Target sequence, the molybdopterin synthase sulfur carrier subunit from Planctomycetota: MQVKVLLFAAAKEAAGCDSISVEVPDDASAGEVADALAGVLPSIVDLMPSCRLAIDNEYVGRDTIVSAGHEIALIPPVSGG

Starting binder, a nanobody of 122 residues: QVQLVESGGGSAQPGGSLRLSCAVSGSLSDIYLMGWFRQAPGKQRELVARIDSGGVVINYADSVKGRFTISRDNGWNTVYLQSNSLKPEDSAVYYCNVYDYDPAELLIRTYWGQGTQVTVSS

A model of the two together, with the target as the first chain:
Amino acid sequence: MQVKVLLFAAAKEAAGCDSISVEVPDDASAGEVADALAGVLPSIVDLMPSCRLAIDNEYVGRDTIVSAGHEIALIPPVSGG
Amino acid sequence: QVQLVESGGGSAQPGGSLRLSCAVSGSLSDIYLMGWFRQAPGKQRELVARIDSGGVVINYADSVKGRFTISRDNGWNTVYLQSNSLKPEDSAVYYCNVYDYDPAELLIRTYWGQGTQVTVSS
């Protein structure tokens, strides 16, 4: 399945785009999606440990299972929430 | 076109070692991430270790830190997982994985091997 990661603030600037889609297995966690992104985009790898993940405007843990059509927001600490 | 073939699985005693290998064929972009996941029966697949296209180790699962080492050869054709001090809880099917980033499509493509069984018993 594909899951879209929305990029904000410092993460958007570091990646050079507003969003990136990630192909993941059907039972992937939000953490797996974030790790795939950080691994292939070295410009955001230093930011990733400080970022929070959100789905539907609620912060989620890395173990949260994502579904097709979910959009995961990657929220760096400088945004203030 | 991109294919992953794992080898090196098998049985080990507690405290033993196994070296897993993943041969990668086909064309990857300039930006990719290689790694190992594992899945025990009835459990969720978990990340074990990852290494980037520059040869930099990204992370290890807490459960394997200090015991497992991810590496790759100079030709970037093979990624290894050296698994030392094995425990029964390390028993799982181990999967080689590649994330391959296509910046023109803003898409990370995913490739998986078929898996290799690791069994640690006393």

The site spans a target strand around Ile20 to Glu23 and a helix around Glu32 to Val40. Initially, the binder's CDR3 loop pairs its backbone with the strand, while CDR1 rests against the helix. Residues are numbered sequentially along each chain, without an antibody numbering scheme.

Every structure and binding outcome here comes from a prediction model, not from measurement. Each design is built on the running best and compared with it.

## Design 1

Q: Rate Leu33Arg/Asp52Tyr/Thr110Leu for predicted binding: helps, hurts, or neutral?

A: Helps. Binder Arg33 trades leucine's packing on target Gly39 for a hydrogen bond to the backbone of target Asp35. Binder Tyr52 covers target Ala38 and Gly39, where aspartate had no steady contact, while binder Leu110 gives up threonine's hydrogen bond to the target's Glu23 backbone. The pose shifts, bringing binder Tyr32 onto the helix.

Fuller coverage of the helix may explain the gain, though no single edit can be credited. This becomes the running best.

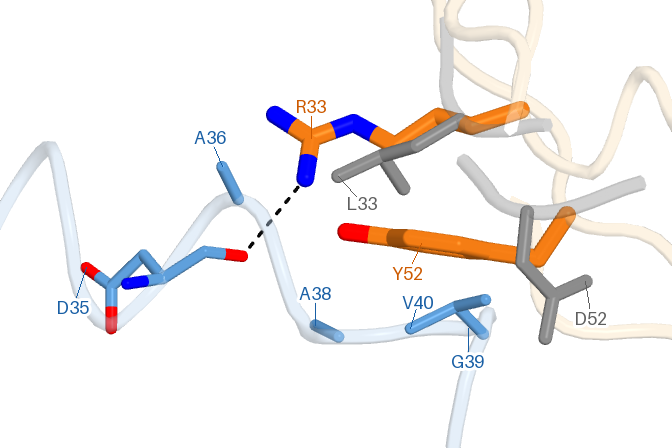
Leu33Arg and Asp52Tyr near target Asp35, Ala38 and Gly39, with old side chains gray, new ones orange and target residues blue. Each close-up shows one of several predicted models, with close polar atoms joined by dashes; only those that persist from model to model count as bonds in the text.

## Design 2

Q: Choose one label for the predicted effect of Tyr101Ile/Leu106Lys/Arg109Asp: beneficial, detrimental, or neutral.

A: Detrimental, strongly so, and the model cannot place the binder reliably. Binder Tyr101 had packed on target Ile20 and Val40, and binder Leu106 on target Cys17. Binder Arg109 had formed a salt bridge with target Glu23, which aspartate would probably repel. Any of these edits could be responsible, and none is kept.

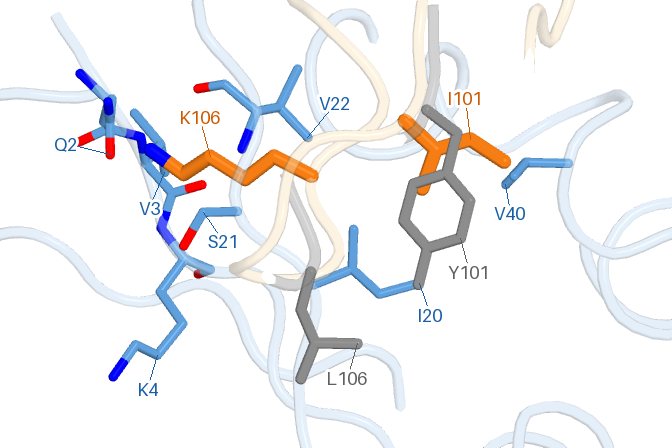
Tyr101Ile and Leu106Lys overlaid on the earlier pose, near target Ile20, Ser21 and Val40.

## Design 3

Q: Is predicted binding to the target lower or higher after Leu106Ala/Leu107Asp?

A: Much lower, with no dependable pose. The binder's leucines had lain along the strand, Leu106 against target Cys17 and Leu107 against target Gln2 and Ser21. Alanine offers less packing surface, and aspartate brings a charge that is costly to shield from water. Either could unsettle the pairing. The running best stands.

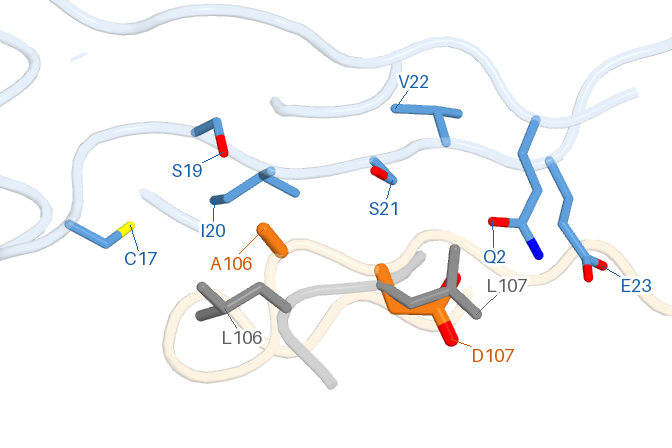
Leu106Ala/Leu107Asp overlaid on the earlier pose, near target Gln2, Cys17 and Ser21.

## Design 4

Q: Rate Leu107Asn for predicted binding: helps, hurts, or neutral?

A: Hurts badly, and the binder's placement becomes uncertain. Asparagine is close to leucine in size but polar, which suggests that covering target Gln2 and Ser21 takes a nonpolar side chain, even though those residues are polar themselves. Binder Leu107 stays.

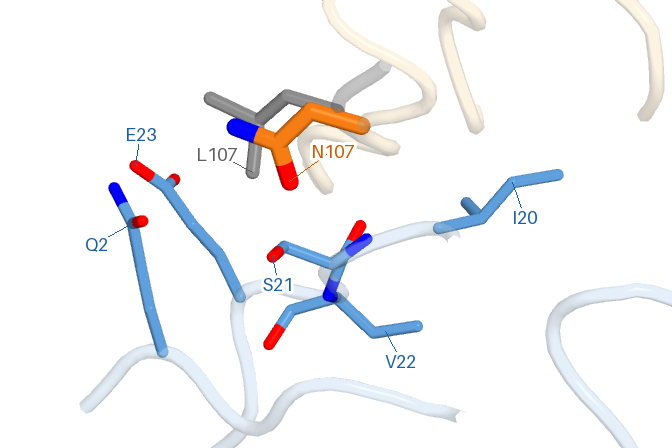
Leu107Asn overlaid on the earlier pose, beside target Gln2 and Ser21.

## Design 5

Q: Is the predicted effect of Tyr32Val beneficial, detrimental, or neutral?

A: Detrimental. Binder Tyr32 had hydrogen-bonded to the backbone of target Ala36 and packed on target Gly39 and Val40. Valine, short and without a hydroxyl, only grazes that glycine, and binder Tyr52 loses target Ala38. New packing by binder Arg33 and Leu110 apparently does not compensate here. The edit is dropped.

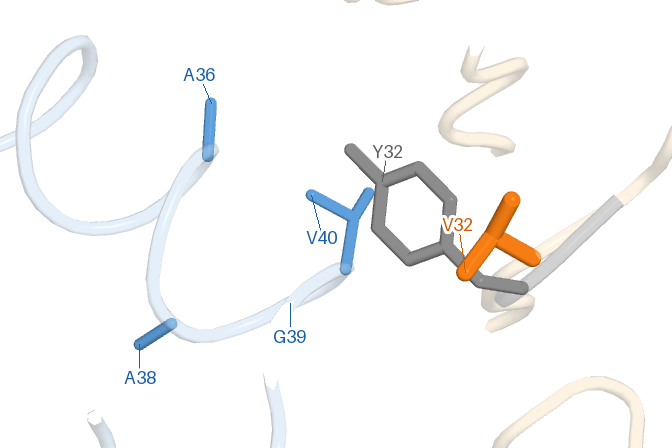
Tyr32Val beside target Ala36, Gly39 and Val40.

## Design 6

Q: Is predicted binding lower or higher after Tyr32Ser/Arg33Lys/Ile108Val?

A: Neither; essentially the same. Binder Ser32 makes no steady contact, while Lys33 keeps the hydrogen bond to the target's Asp35 backbone and adds packing on target Gly39. Binder Val108 retains the backbone pairing and packs on target Val22 and Val40, but no longer reaches target Ile20, Ala36 or Leu37.

Binder Tyr101 gains target Leu41, and binder Leu110 gains target Glu23 and Pro25, perhaps offsetting the losses. Tyr32 thus seems dispensable in some combinations. The running best is unchanged.

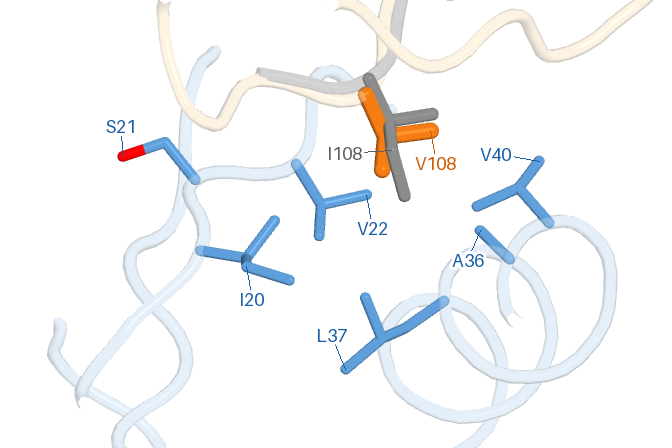
Ile108Val among target Ile20, Val22, Leu37 and Val40.

## Design 7

Q: Rate Tyr52Trp/Tyr99Leu for predicted binding: helps, hurts, or neutral?

A: Hurts. Binder Trp52 leaves target Ala38, hydrogen-bonds to the backbone of target Gly39 and reaches target Pro42. Binder Leu99 extends the packing on target Ala36 to Gly39 and Val40. Meanwhile, binder Tyr32 loses its hold on the helix. The edited residues touch more of the target, so their contacts alone do not explain the decline. Neither edit is kept.

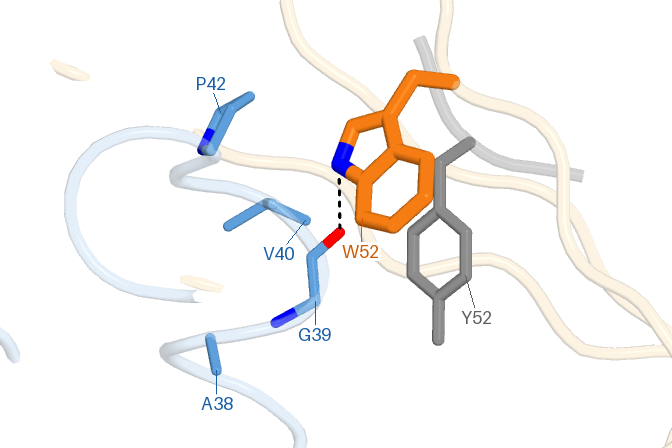
Tyr52Trp near target Ala38, Gly39 and Pro42.

## Design 8

Q: Choose one label for the predicted effect of Ile31Ser/Arg33Leu: beneficial, detrimental, or neutral.

A: Beneficial. Binder Ile31 had no steady contact in the running best, whereas serine packs on target Val40 and hydrogen-bonds to its backbone. The restored binder Leu33 exchanges arginine's hydrogen bond for packing on target Gly39.

Binder Tyr32 lets go of the helix, but binder Arg50 gains a salt bridge and Tyr99 a hydrogen bond, both with target Glu32, and binder Tyr101 gains target Leu41. The benefit may come from this wider rearrangement. Both edits enter the running best.

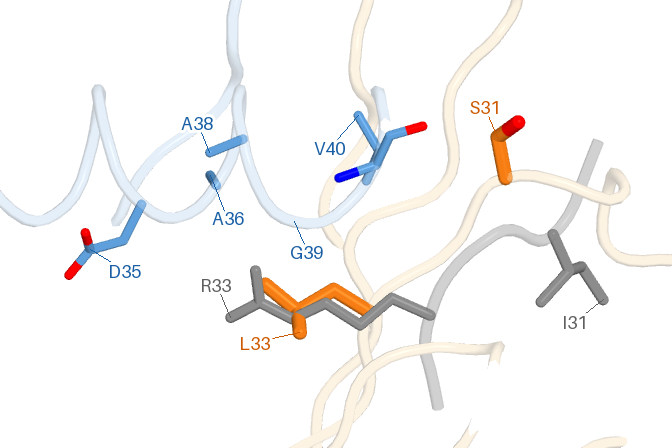
Ile31Ser/Arg33Leu near target Asp35, Gly39 and Val40.

## Design 9

Q: Is predicted binding lower or higher after Ile108Pro?

A: Far lower, and no convincing pose emerges. Binder Ile108 had packed among target Ile20, Val22, Leu37 and Val40 while its backbone paired with target Ser21 and Glu23. Proline has no backbone NH to donate and fits poorly within a strand, so it probably disrupts pairing and packing together. Isoleucine stays.

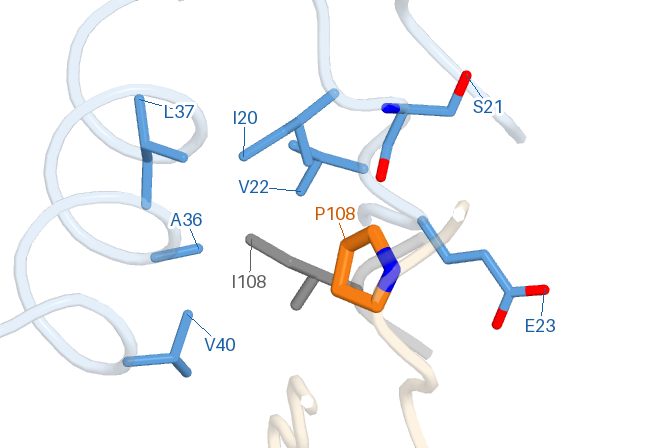
Ile108Pro overlaid on the earlier pose, near target Ser21, Val22, Glu23 and Val40.

## Design 10

Q: Rate Leu106Pro for predicted binding: helps, hurts, or neutral?

A: Neutral. Binder Pro106 packs on target Ile20 instead of Cys17 and keeps the backbone hydrogen bond with target Ser21. That bond presumably uses the binder's carbonyl, which proline still supplies. The cost of a proline seems to depend on which backbone atoms do the pairing. The running best keeps leucine.

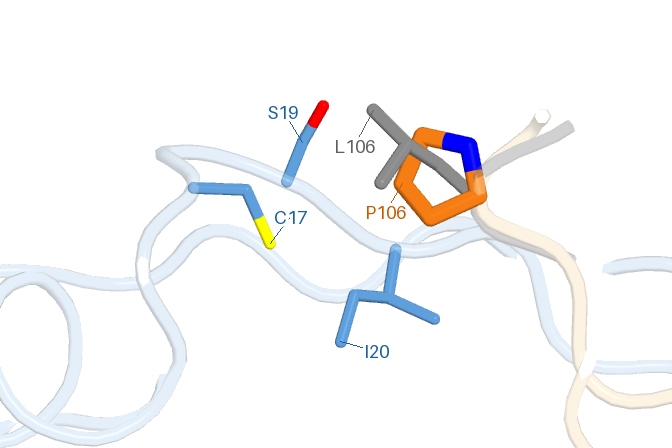
Leu106Pro beside target Cys17, Ser19 and Ile20.

## Design 11

Q: Is the predicted effect of Tyr52Asn/Leu110Gln beneficial, detrimental, or neutral?

A: Severely detrimental. Binder Tyr52 had covered target Gly39, and binder Leu110 had packed along target Glu23, Val24 and Pro25, with a backbone hydrogen bond to Glu23. Now binder Asn52 hydrogen-bonds to target Asp18, and binder Gln110 merely brushes target Asp56 and Asn57. Such different partners suggest that the binder has slipped from its site, perhaps for lack of nonpolar packing. Both edits are discarded.

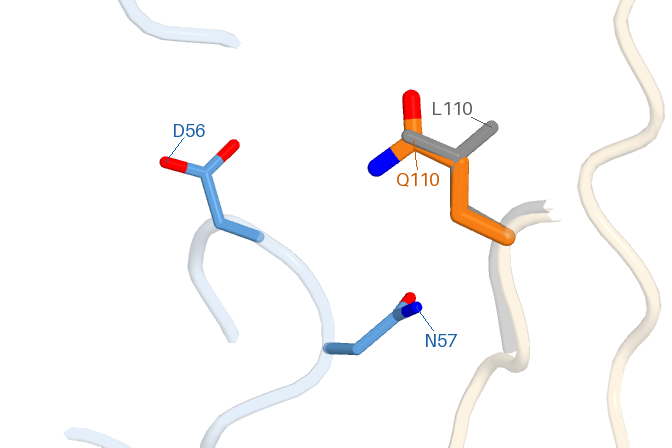
Leu110Gln near target Asp56 and Asn57, with the old binder overlaid on the new pose.

## Design 12

Q: Is predicted binding lower or higher after Ser31Asn/Tyr52Trp/Ile108Val?

A: Neither; about the same. Binder Asn31 loses serine's hydrogen bond and only skims target Val40 and Pro42. Binder Trp52 packs on target Pro42 in place of Gly39. Binder Val108 again preserves the strand pairing and its packing on target Val22 and Val40, which may be the essential part of that position's job. Nothing is carried forward.

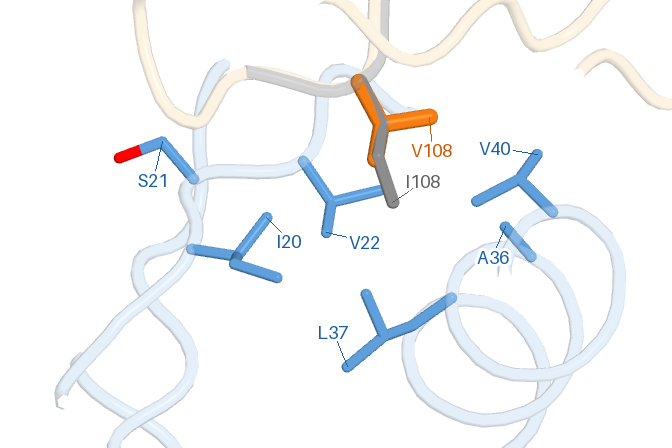
Ile108Val among target Ile20, Ser21, Val22 and Val40.

## Design 13

Q: Rate Ala104Ser for predicted binding: helps, hurts, or neutral?

A: Neutral. Neither alanine nor serine at binder position 104 touches the target steadily, so the added hydroxyl probably just meets water. Alanine is retained.

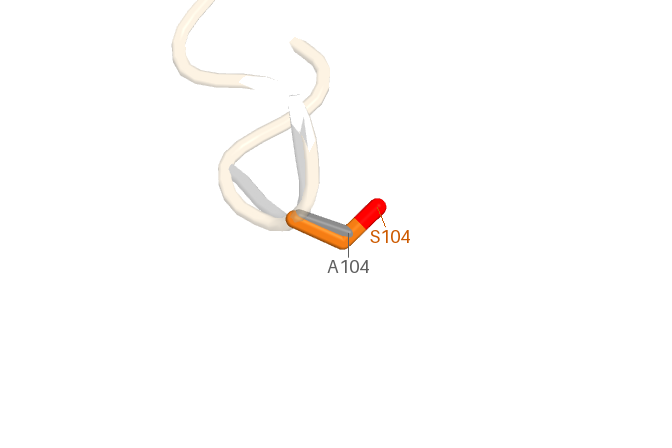
Ala104Ser, with no target residue close enough to be drawn.

## Design 14

Q: Choose one label for the predicted effect of Tyr99Ile/Leu107Val: beneficial, detrimental, or neutral.

A: Strongly detrimental, leaving the pose unresolved. Binder Tyr99 had packed on target Ala36 and hydrogen-bonded to target Glu32, a bond that isoleucine's side chain cannot make. Binder Val107 is shorter than the leucine that covered target Gln2 and Ser21. This design cannot separate the two effects, and the running best stands.

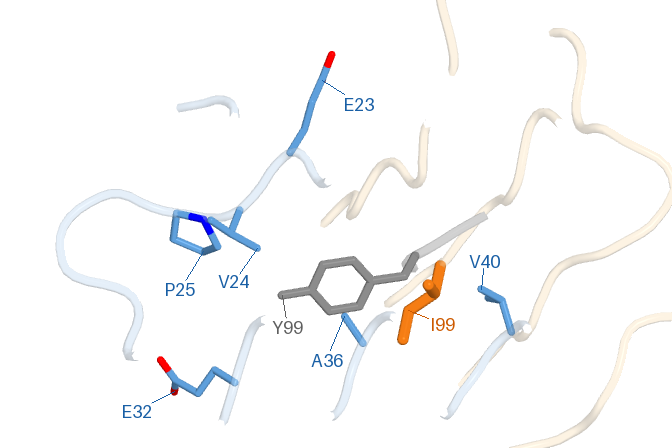
Tyr99Ile near target Val24, Glu32 and Ala36.

## Design 15

Q: Is predicted binding lower or higher after Leu107Tyr/Ile108Leu?

A: Much lower, without a trustworthy pose. Binder Tyr107 brings a bulky ring to where leucine met target Gln2 and Ser21. Binder Leu108 keeps isoleucine's size but loses the branch beside the backbone that favors strands, and may fit differently against target Val22 and Val40. Shape could matter at either position. Neither edit is kept.

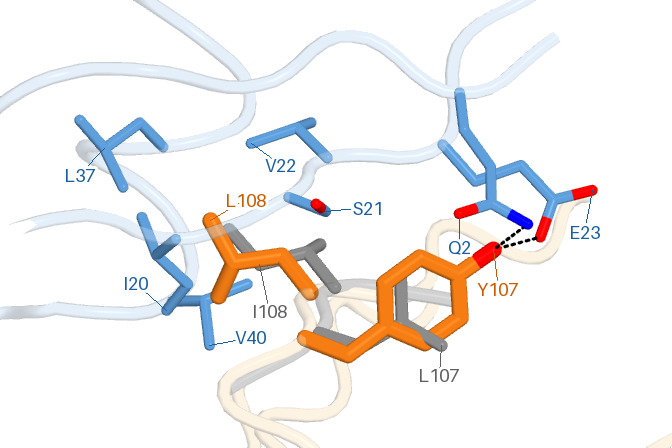
Leu107Tyr/Ile108Leu near target Gln2, Ser21, Val22 and Val40.

## Design 16

Q: Rate Asp100Thr for predicted binding: helps, hurts, or neutral?

A: Helps. Binder Asp100 had no steady contact, and threonine only grazes target Val40, while binder Ser31 gains packing on target Pro42. These small changes hardly explain the gain. Removing a negative charge near a nonpolar patch, on a target with acidic residues nearby, may contribute. Thr100 joins the running best.

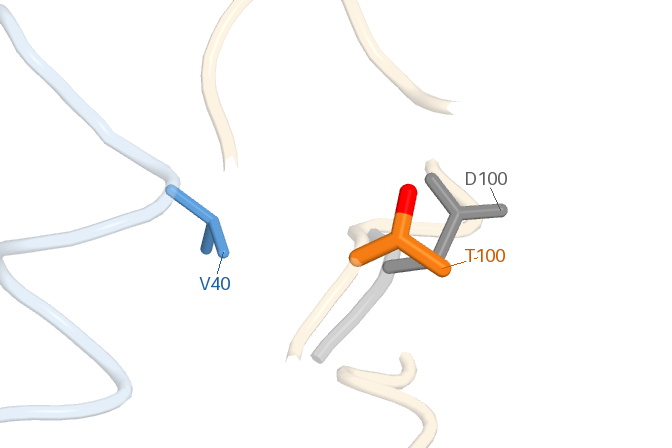
Asp100Thr beside target Val40.

## Design 17

Q: Is the predicted effect of Leu33Gly beneficial, detrimental, or neutral?

A: Detrimental, by a wide margin. Binder Leu33 had packed on target Gly39, whereas glycine scarcely meets target Gly39 or Val40. Binder Tyr99 also loses packing on target Glu32. A glycine on the target leaves the helix backbone exposed, and the binder probably needs a substantial side chain to reach it, as leucine, arginine and lysine all could. Leucine stays.

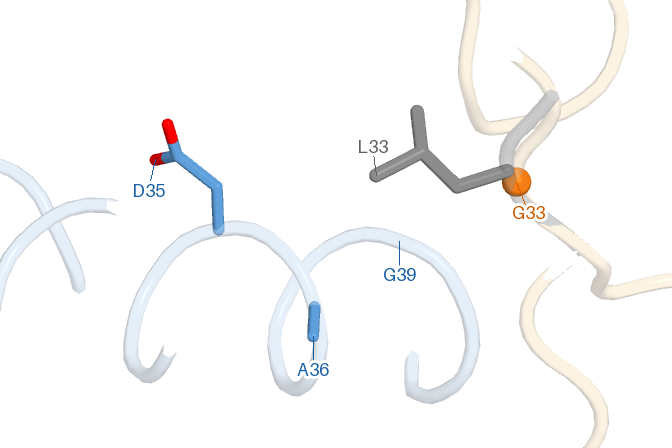
Leu33Gly near target Asp35, Ala36 and Gly39.

## Design 18

Q: Is predicted binding lower or higher after Tyr52Asn/Leu106Pro/Leu107Val?

A: Neither; essentially unchanged. Binder Asn52 gives up target Gly39. Binder Pro106 packs on target Cys17 and Ile20 and keeps its backbone bond, while binder Val107 holds target Ser21 but loses Gln2.

Asn52 and Val107 are tolerated here, which points to Leu110Gln in design 11 and Tyr99Ile in design 14 as the likelier causes of those declines, although the backgrounds differ. The running best is unchanged.

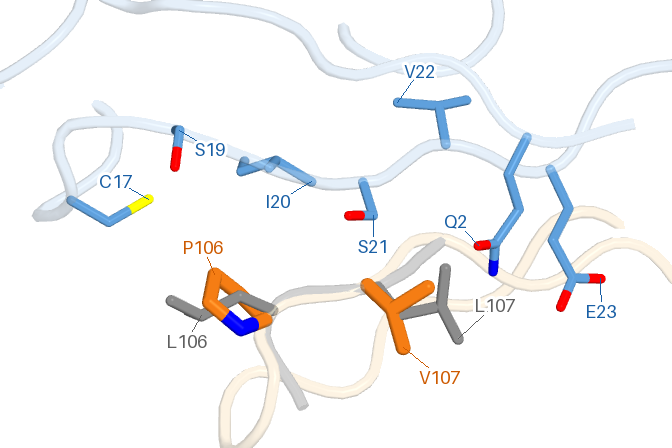
Leu106Pro/Leu107Val near target Gln2, Cys17, Ile20 and Ser21.

## The overall best

Design 16 is the overall best, with a confidently modelled interface and far better predicted binding than the start. Its net edits are Ile31Ser/Asp52Tyr/Asp100Thr/Thr110Leu.

Its sequence: QVQLVESGGGSAQPGGSLRLSCAVSGSLSDSYLMGWFRQAPGKQRELVARIYSGGVVINYADSVKGRFTISRDNGWNTVYLQSNSLKPEDSAVYYCNVYTYDPAELLIRLYWGQGTQVTVSS

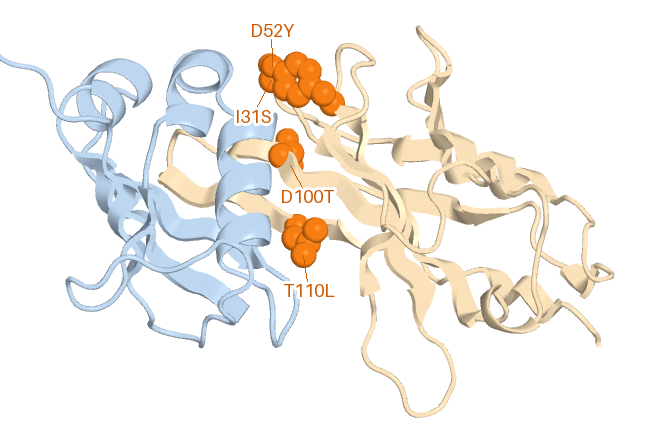
The whole final complex, target pale blue and binder pale orange, with side chains that differ from the start as orange spheres.

## What this target wants

The predictions favor a CDR3 that pairs its backbone with target Ser21 and Glu23. At its center, binder position 108 suits isoleucine, or valine in the combinations tried, packed between strand and helix. Binder position 107 favors a modest nonpolar side chain, and 106 accepts leucine or proline. Binder Leu110 against target Val24 and Pro25 appears worth keeping, as do Tyr101 and Arg109, though none was edited alone.

Along the helix, the predictions favor a substantial side chain at binder position 33 over target Gly39, tyrosine at 99 reaching target Glu32, and threonine over aspartate at 100. Binder Ser31 sits on target Val40, and binder Arg50 pairs with target Glu32 and Asp35. Binder positions 31, 52 and 104 appear to allow some variation.

The edits to avoid, according to the predictions, are proline at binder position 108, a small polar side chain at 107 and glycine at 33, and probably also glutamine at 110 and a purely aliphatic side chain at 99.